# Fitting a minibinder to the strands of a 10 kDa chaperonin

The binder covers a surface made mostly of strands, where glycines and nonpolar side chains lie within a rim of polar and charged residues. This surface belongs to the 10 kDa chaperonin from Thermomonosporaceae.

Target sequence: MAIEEIGLKQGTQTYIDKEMKIGLVGARKGNNDRPPEVALYVKDDRERDLILRPGDTFLVGNQTWRLERVDEAGVDKLGAVFARIE

The 94-residue minibinder meets it with two helices and the loop between them.

Starting design: SNPDVDFLAEIAKFFQKYVRAVEEAVEAGVPEEELPYDPELILGGLEALLRNIEEGLEEYAGDEESVRRLRALRALVQELIRRTRAVLERLARQ

Predicted starting complex, target first:
């Protein structure tokens, strides 16, 4: 089960700890032909961007995280929910 | 420096990469379902970024350096939006 969950709106970032962070660069809701998708910025000892779909996992330092879903985050804005699984 | 503006600039750099990659793929004849990035993800993200930049121009109006940076970012993002729409239009016409 998830150790913790965090949500981010497009164009925002948050610290995972003092030196590591993630930022939601972009998000798209799914349709009949394509699943939801996000572009995520990850900074631990390196900086990179990732293209993720719900269920995909990624590392932040030694922690394993997963994109859970893309949600409405208000009028005209999308957000994404991430869960730490390790 | 202004960390909010710094992050918006980082996002813009990612979108520059995405737009260039998609433009090159379309020029090479790559079909839409095989593109390296979804143009709808790119366009939606750029429009959200533009809104965040415009909010920043109001929030940081008294900080001349931040305003200068945000105006430059706005111009860049507007150009990226135009290029992404051109990609979408080209894909729709094929």
């Amino acid at each position: 089960m998830a150790i913790e969950e965090i949500g981010l709106k497009q164009g925002t970032q948050t610290y995972i700890d003092k030196e590591m962070k993630i930022g939601l660069v972009g998000a798209r809701k799914g349709n009949n032909d394509r699943p939801p998708e996000v572009a995520l910025y990850v900074k631990d000892d390196r900086e990179r961007d990732l293209i993720l779909r719900p269920g995909d996992t990624f590392l932040v330092g030694n922690q394993t995280w997963r994109l859970e879903r893309v949600d409405e985050a208000g009028v005209d804005k999308l957000g994404a929910v991430f869960a730490r699984i390790e | 420096s202004n960390p909010d503006v710094d992050f918006l600039a980082e996002i813009a750099k990612f979108f520059q990469k995405y737009v260039r990659a998609v433009e090159e793929a379309v020029e090479a004849g790559v079909p839409e379902e095989e593109l390296p990035y979804d143009p709808e993800l790119i366009l939606g993200g750029l429009e959200a970024l533009l809104r965040n930049i415009e909010e920043g121009l109001e929030e940081y109006a008294g900080d001349e350096e931040s305003v200068r940076r945000l105006r430059a970012l706005r111009a860049l993002v507007q150009e990226l939006i135009r290029r992404t729409r051109a990609v979408l239009e080209r894909l729709a016409r094929q």

All structures and binding effects described here are computed, and none is measured. Each candidate makes one or two swaps in the template, the best design so far. Swaps always refer to the binder, and target residues are marked as such.

## The two helices across the strands

Problem: What does E10N, which removes a negative charge from helix 1, do to binding?

Solution: Predicted affinity increases. Binder E10 lies near the like charge of target E47, whereas asparagine makes no steady contact, so the gain probably comes from relieving repulsion. N10 enters the template.

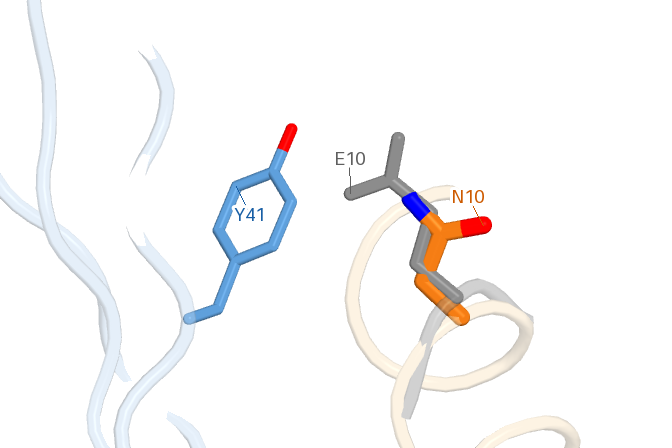
E10N beside target Y41, with the old side chain in gray, the new one in orange and the target in blue. Here and below, any dashes link polar atoms that lie close in one sampled model; only those that persist from model to model count as bonds in the text.

Problem: How does A48Q, a longer polar side chain in helix 2, fare?

Solution: This candidate is predicted to bind far worse. Alanine rests against target Q10, while glutamine cannot be placed reliably. Space may be short, though that remains a guess. A48 stays.

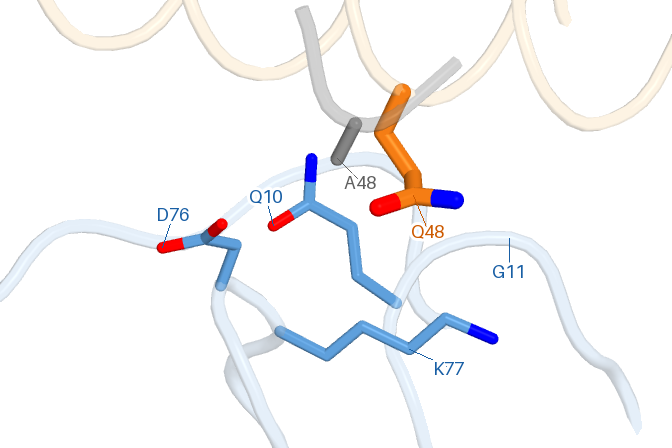
A48Q with target Q10, G11, D76 and K77.

Problem: What happens when F7G takes an aromatic ring from helix 1?

Solution: The swap is expected to enhance affinity, and it is kept. Phenylalanine covers target G11, T12, Q13, G23 and Y41; glycine only grazes Q13. However, binder N10 now meets target Y41, binder I11 reaches target T12, and binder K13 pairs with target E47, although binder E32 loses its salt bridge to target R34. The ring may have kept its neighbors from settling.

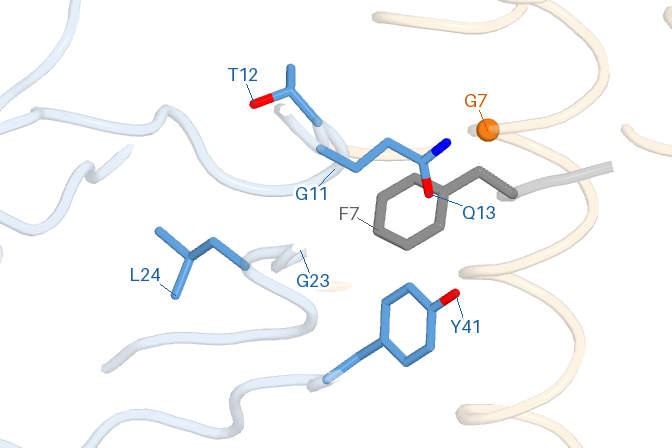
F7G with target G11, T12, Q13, G23 and Y41.

Problem: Two turns along the helix, what is the effect of F14V?

Solution: Predicted affinity decreases sharply. Phenylalanine spans target V25, Y41, E47 and D49, but valine reaches only the first two. Binder I11 also leaves target V25, and binder K13 loses its salt bridge. Valine seems to fill this site poorly in this template, which retains F14.

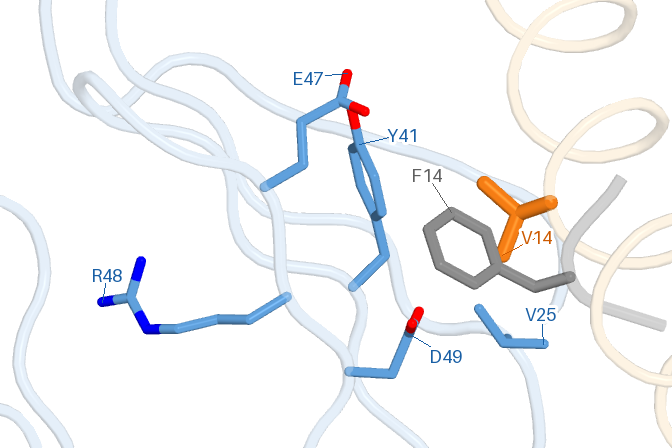
F14V with target V25, Y41, E47 and D49.

Problem: Next door, how does F15L compare with the template?

Solution: It is predicted to improve binding and is carried forward. Both side chains lie against target V25. With leucine, binder L41 gains contact with target A39, and the backbone of binder G45 hydrogen-bonds to target Q10. A smaller nonpolar residue may let helix 2 sit better.

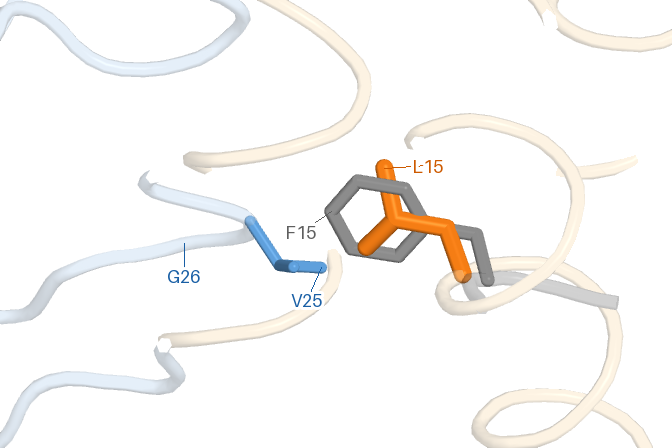
F15L with target V25 and G26.

Problem: What comes of the helix 1 pair L8Y/F14V?

Solution: The candidate is predicted to bind better, and both swaps join the template. Position 8 only brushes target G11 with either residue. Valine gives up target E47 but this time holds D49 along with V25 and Y41. Binder N10 shifts its hydrogen bond from target Y41 to Q13, and binder Y18 reaches target I51. Valine now has both Y8 and L15 for company, so the reversal cannot be assigned to one swap.

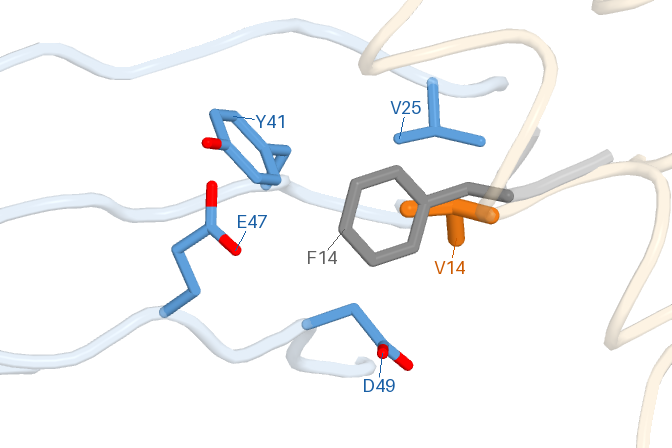
F14V with target V25, Y41, E47 and D49.

## Around target Q10, G11 and Q13

Problem: Does N52K, a new positive charge in helix 2, change anything?

Solution: Predicted affinity is about the same. Asparagine hydrogen-bonds to target K77 and the backbone of target Q10 and G11, while lysine lies against target G11 and T12. Packing may offset the lost bonds. The template keeps N52.

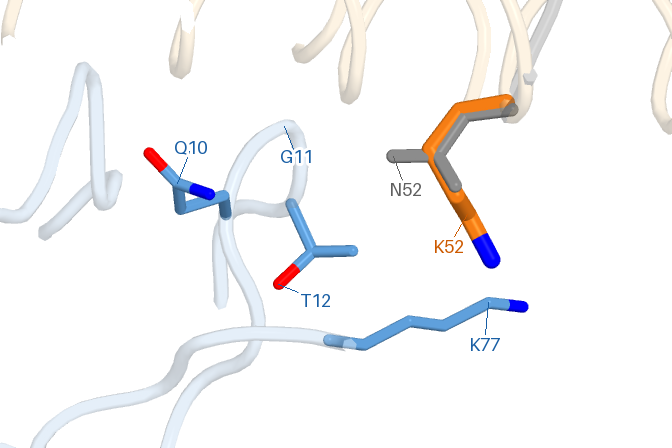
N52K with target Q10, G11, T12 and K77.

Problem: What follows from shortening a helix 1 side chain with I11A?

Solution: The swap is expected to reduce affinity. Isoleucine covers target G11, T12 and V25, whereas alanine hardly reaches V25. New contacts from helix 2 to target D76 and K77 apparently cannot replace that nonpolar packing, and I11 remains.

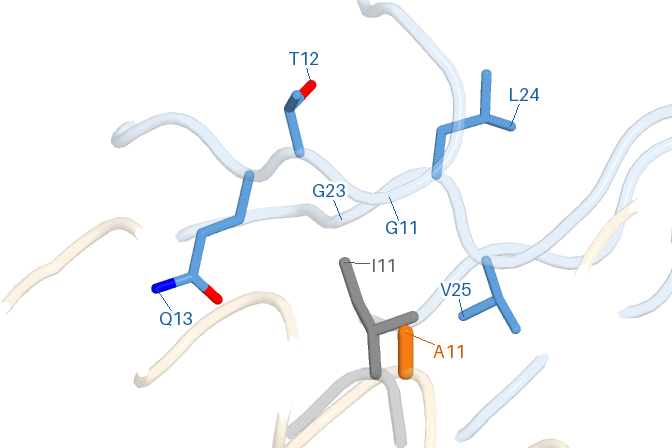
I11A with target G11, T12 and V25.

Problem: How does Y8E/G44K, adding a charge to each helix, turn out?

Solution: Together they are predicted to impair binding, and neither is kept. Position 8 still skims target G11. Lysine extends glycine's faint contact with target Q10 to A27 and R28, where like charge could be unfavorable. Binder V14 leaves target D49, and binder Y18 trades target A39 and I51 for V25. Either swap could be responsible.

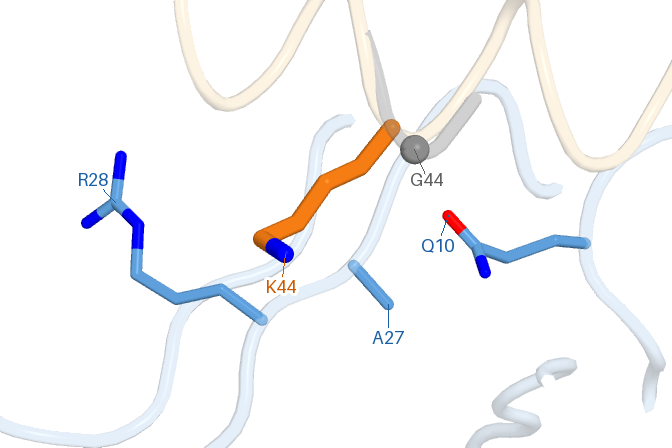
G44K with target Q10, A27 and R28.

Problem: What does G7H/Y18F do in helix 1?

Solution: Predicted affinity decreases, so the template stands. Histidine leans on target Q13, which loses its hydrogen bond with binder N10. Lacking tyrosine's hydroxyl, F18 cannot hydrogen-bond to target D49, and it exchanges target I51 for V25. Both lost bonds are plausible costs, but the pair does not separate them.

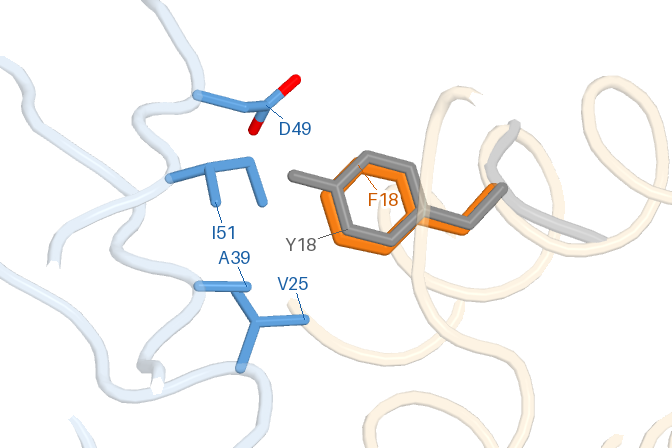
Y18F with target V25, A39, D49 and I51.

Problem: What if Y8K puts a positive charge on helix 1?

Solution: Binding is predicted to be largely unchanged. Tyrosine only grazes target G11, and lysine has no lasting contact, suggesting that the ring contributes little directly. Y8 stays.

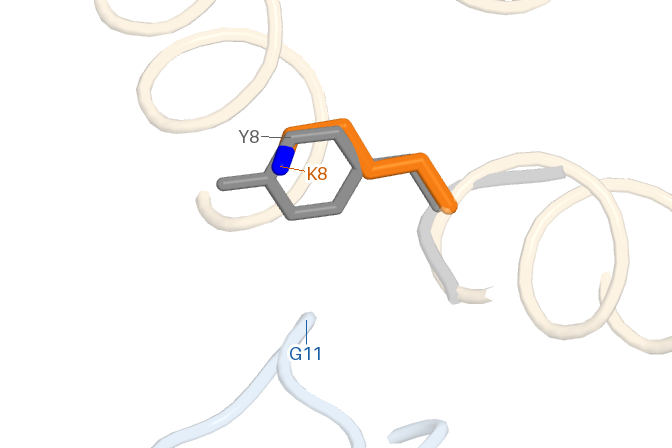
Y8K beside target G11.

## The binder's loop and the adjoining helix 2

Problem: How does D38F/L41H, in the loop and early helix 2, fare?

Solution: It is predicted to bind worse and is set aside. Aspartate forms salt bridges with target R28 and R34; phenylalanine can only rest against them. Leucine contacts target G26, A27, E37 and V38, while histidine keeps the first two and hydrogen-bonds to the A27 backbone. Lost charge pairing, reduced packing or both may outweigh that bond.

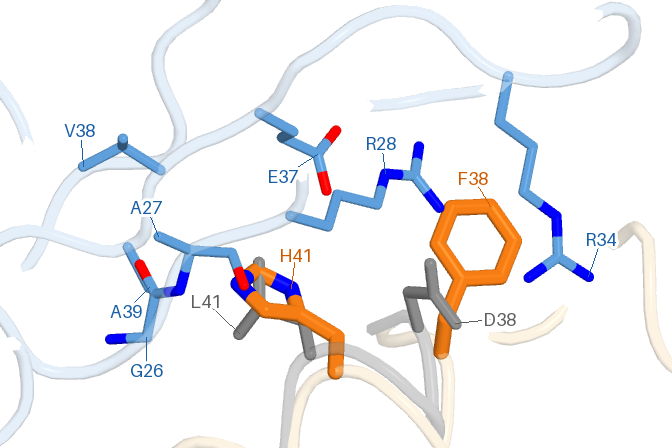
D38F/L41H with target G26, A27, R28, R34, E37 and V38.

Problem: What does one added methyl group, G45A, do in helix 2?

Solution: Predicted affinity holds roughly level. Both residues lightly touch target Q10, V25 and G26, although with alanine binder L41 loses target V38. The methyl seems tolerated without adding anything, and G45 is retained.

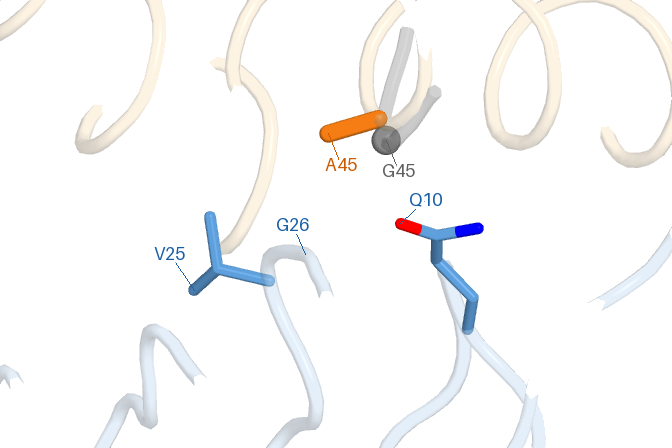
G45A with target Q10, V25 and G26.

## From target Q13 to V25 and G26

Problem: What happens when G7F returns phenylalanine to helix 1?

Solution: This is expected to reduce affinity, and G7 stays. Where glycine merely brushes target Q13, the ring covers G11, T12, Q13 and G23. Yet binder N10 and N52 lose hydrogen bonds to target Q13 and Q10 respectively, and binder I11 leaves target T12. Again, bulk here appears to come at the expense of other residues' contacts.

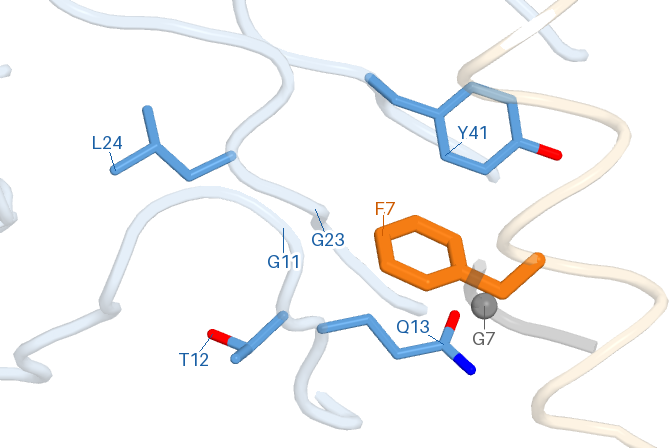
G7F with target G11, T12, Q13 and G23.

Problem: How does P3Y/V14G, enlarging one helix 1 residue and shrinking another, compare?

Solution: Predicted affinity decreases greatly, and both swaps are dropped. Proline scarcely meets target Q13, while tyrosine hydrogen-bonds to its backbone and lies against target Q13 and Y15. Glycine, however, reduces valine's packing on target V25, Y41 and D49 to a faint touch of V25. An emptied site or a less stable helix could explain the loss, though V14G is not tested alone.

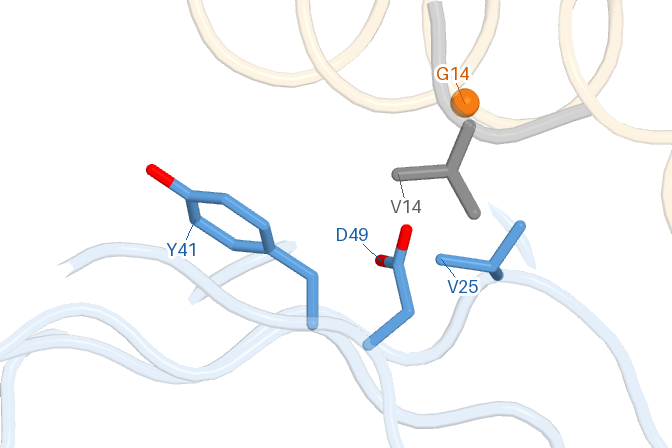
V14G with target V25, Y41 and D49.

Problem: What results from L15E/G45L, one swap in each helix?

Solution: The pair is predicted to impair binding severely, leaving the template as it is. Glutamate keeps leucine's contact with target V25 but puts a charge on that nonpolar side chain. L45 presses on target G26, which glycine only skims. Binder Y18 and Y37 lose target I51, and binder D38 loses its bridge to target R28. Charge burial, crowding or both may be at work.

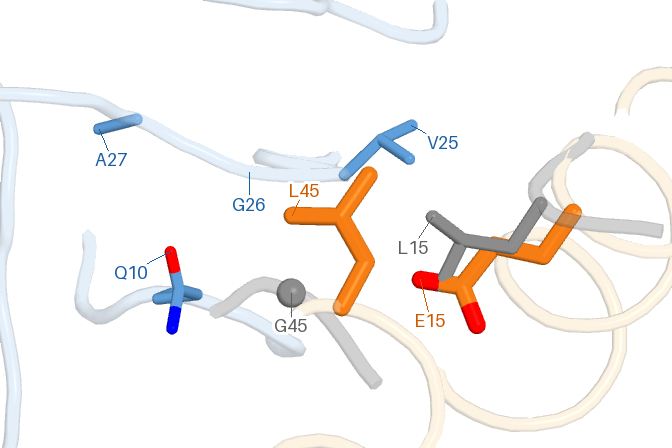
L15E/G45L with target Q10, V25, G26 and A27.

## The rim at target D76 and K77

Problem: What is the effect of R51H in helix 2?

Solution: Little change in affinity is expected, and R51 stays. Arginine hydrogen-bonds to the backbone of target D76 but sits near the positive target K77; histidine just grazes K77. Losing the bond and easing the repulsion may cancel.

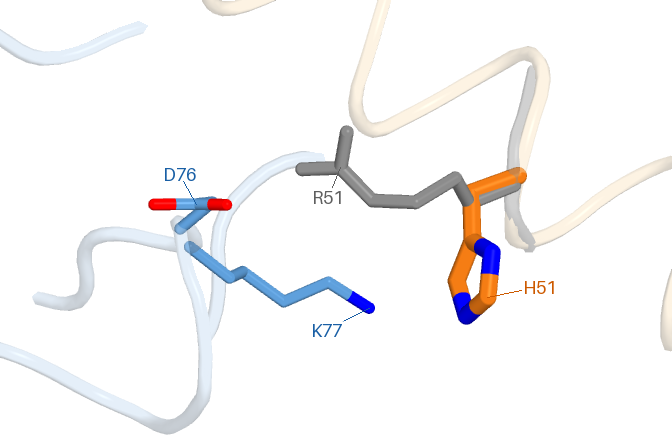
R51H with target D76 and K77.

## The whole interface

The best design carries F7G/L8Y/E10N/F14V/F15L and is predicted to bind far better than the start, with a confidently modelled interface.

Final design: SNPDVDGYANIAKVLQKYVRAVEEAVEAGVPEEELPYDPELILGGLEALLRNIEEGLEEYAGDEESVRRLRALRALVQELIRRTRAVLERLARQ

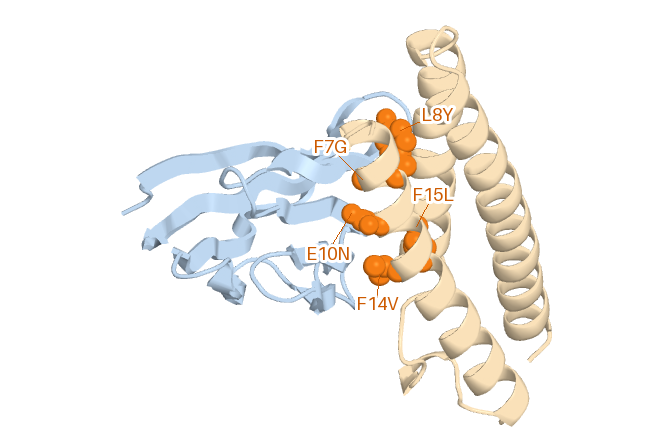
The final complex, with the target in pale blue, the binder in pale orange and side chains that differ from the start as orange spheres.

The predictions favor a nonpolar center, with binder I11, V14 and L15 around target V25 and binder L41 along target G26 and A27. Position 14 appears to need a nonpolar side chain whose best size depends on its neighbors. Polar partners surround this center: binder N10 hydrogen-bonds to target Q13, binder K17 and Y18 engage target D49, and binder D38 pairs with target R28 and R34. Binder positions 8, 51 and 52 allow some variation.

The predictions also favor small residues at binder positions 7, 45 and 48. They argue against phenylalanine at 7, an acid at 10, alanine at 11 and glutamine at 48. Less certainly, since the evidence comes from paired swaps, they discourage glycine at 14, an acid at 15, bulk at 45, and removing the hydroxyl at 18 or the negative charge at 38.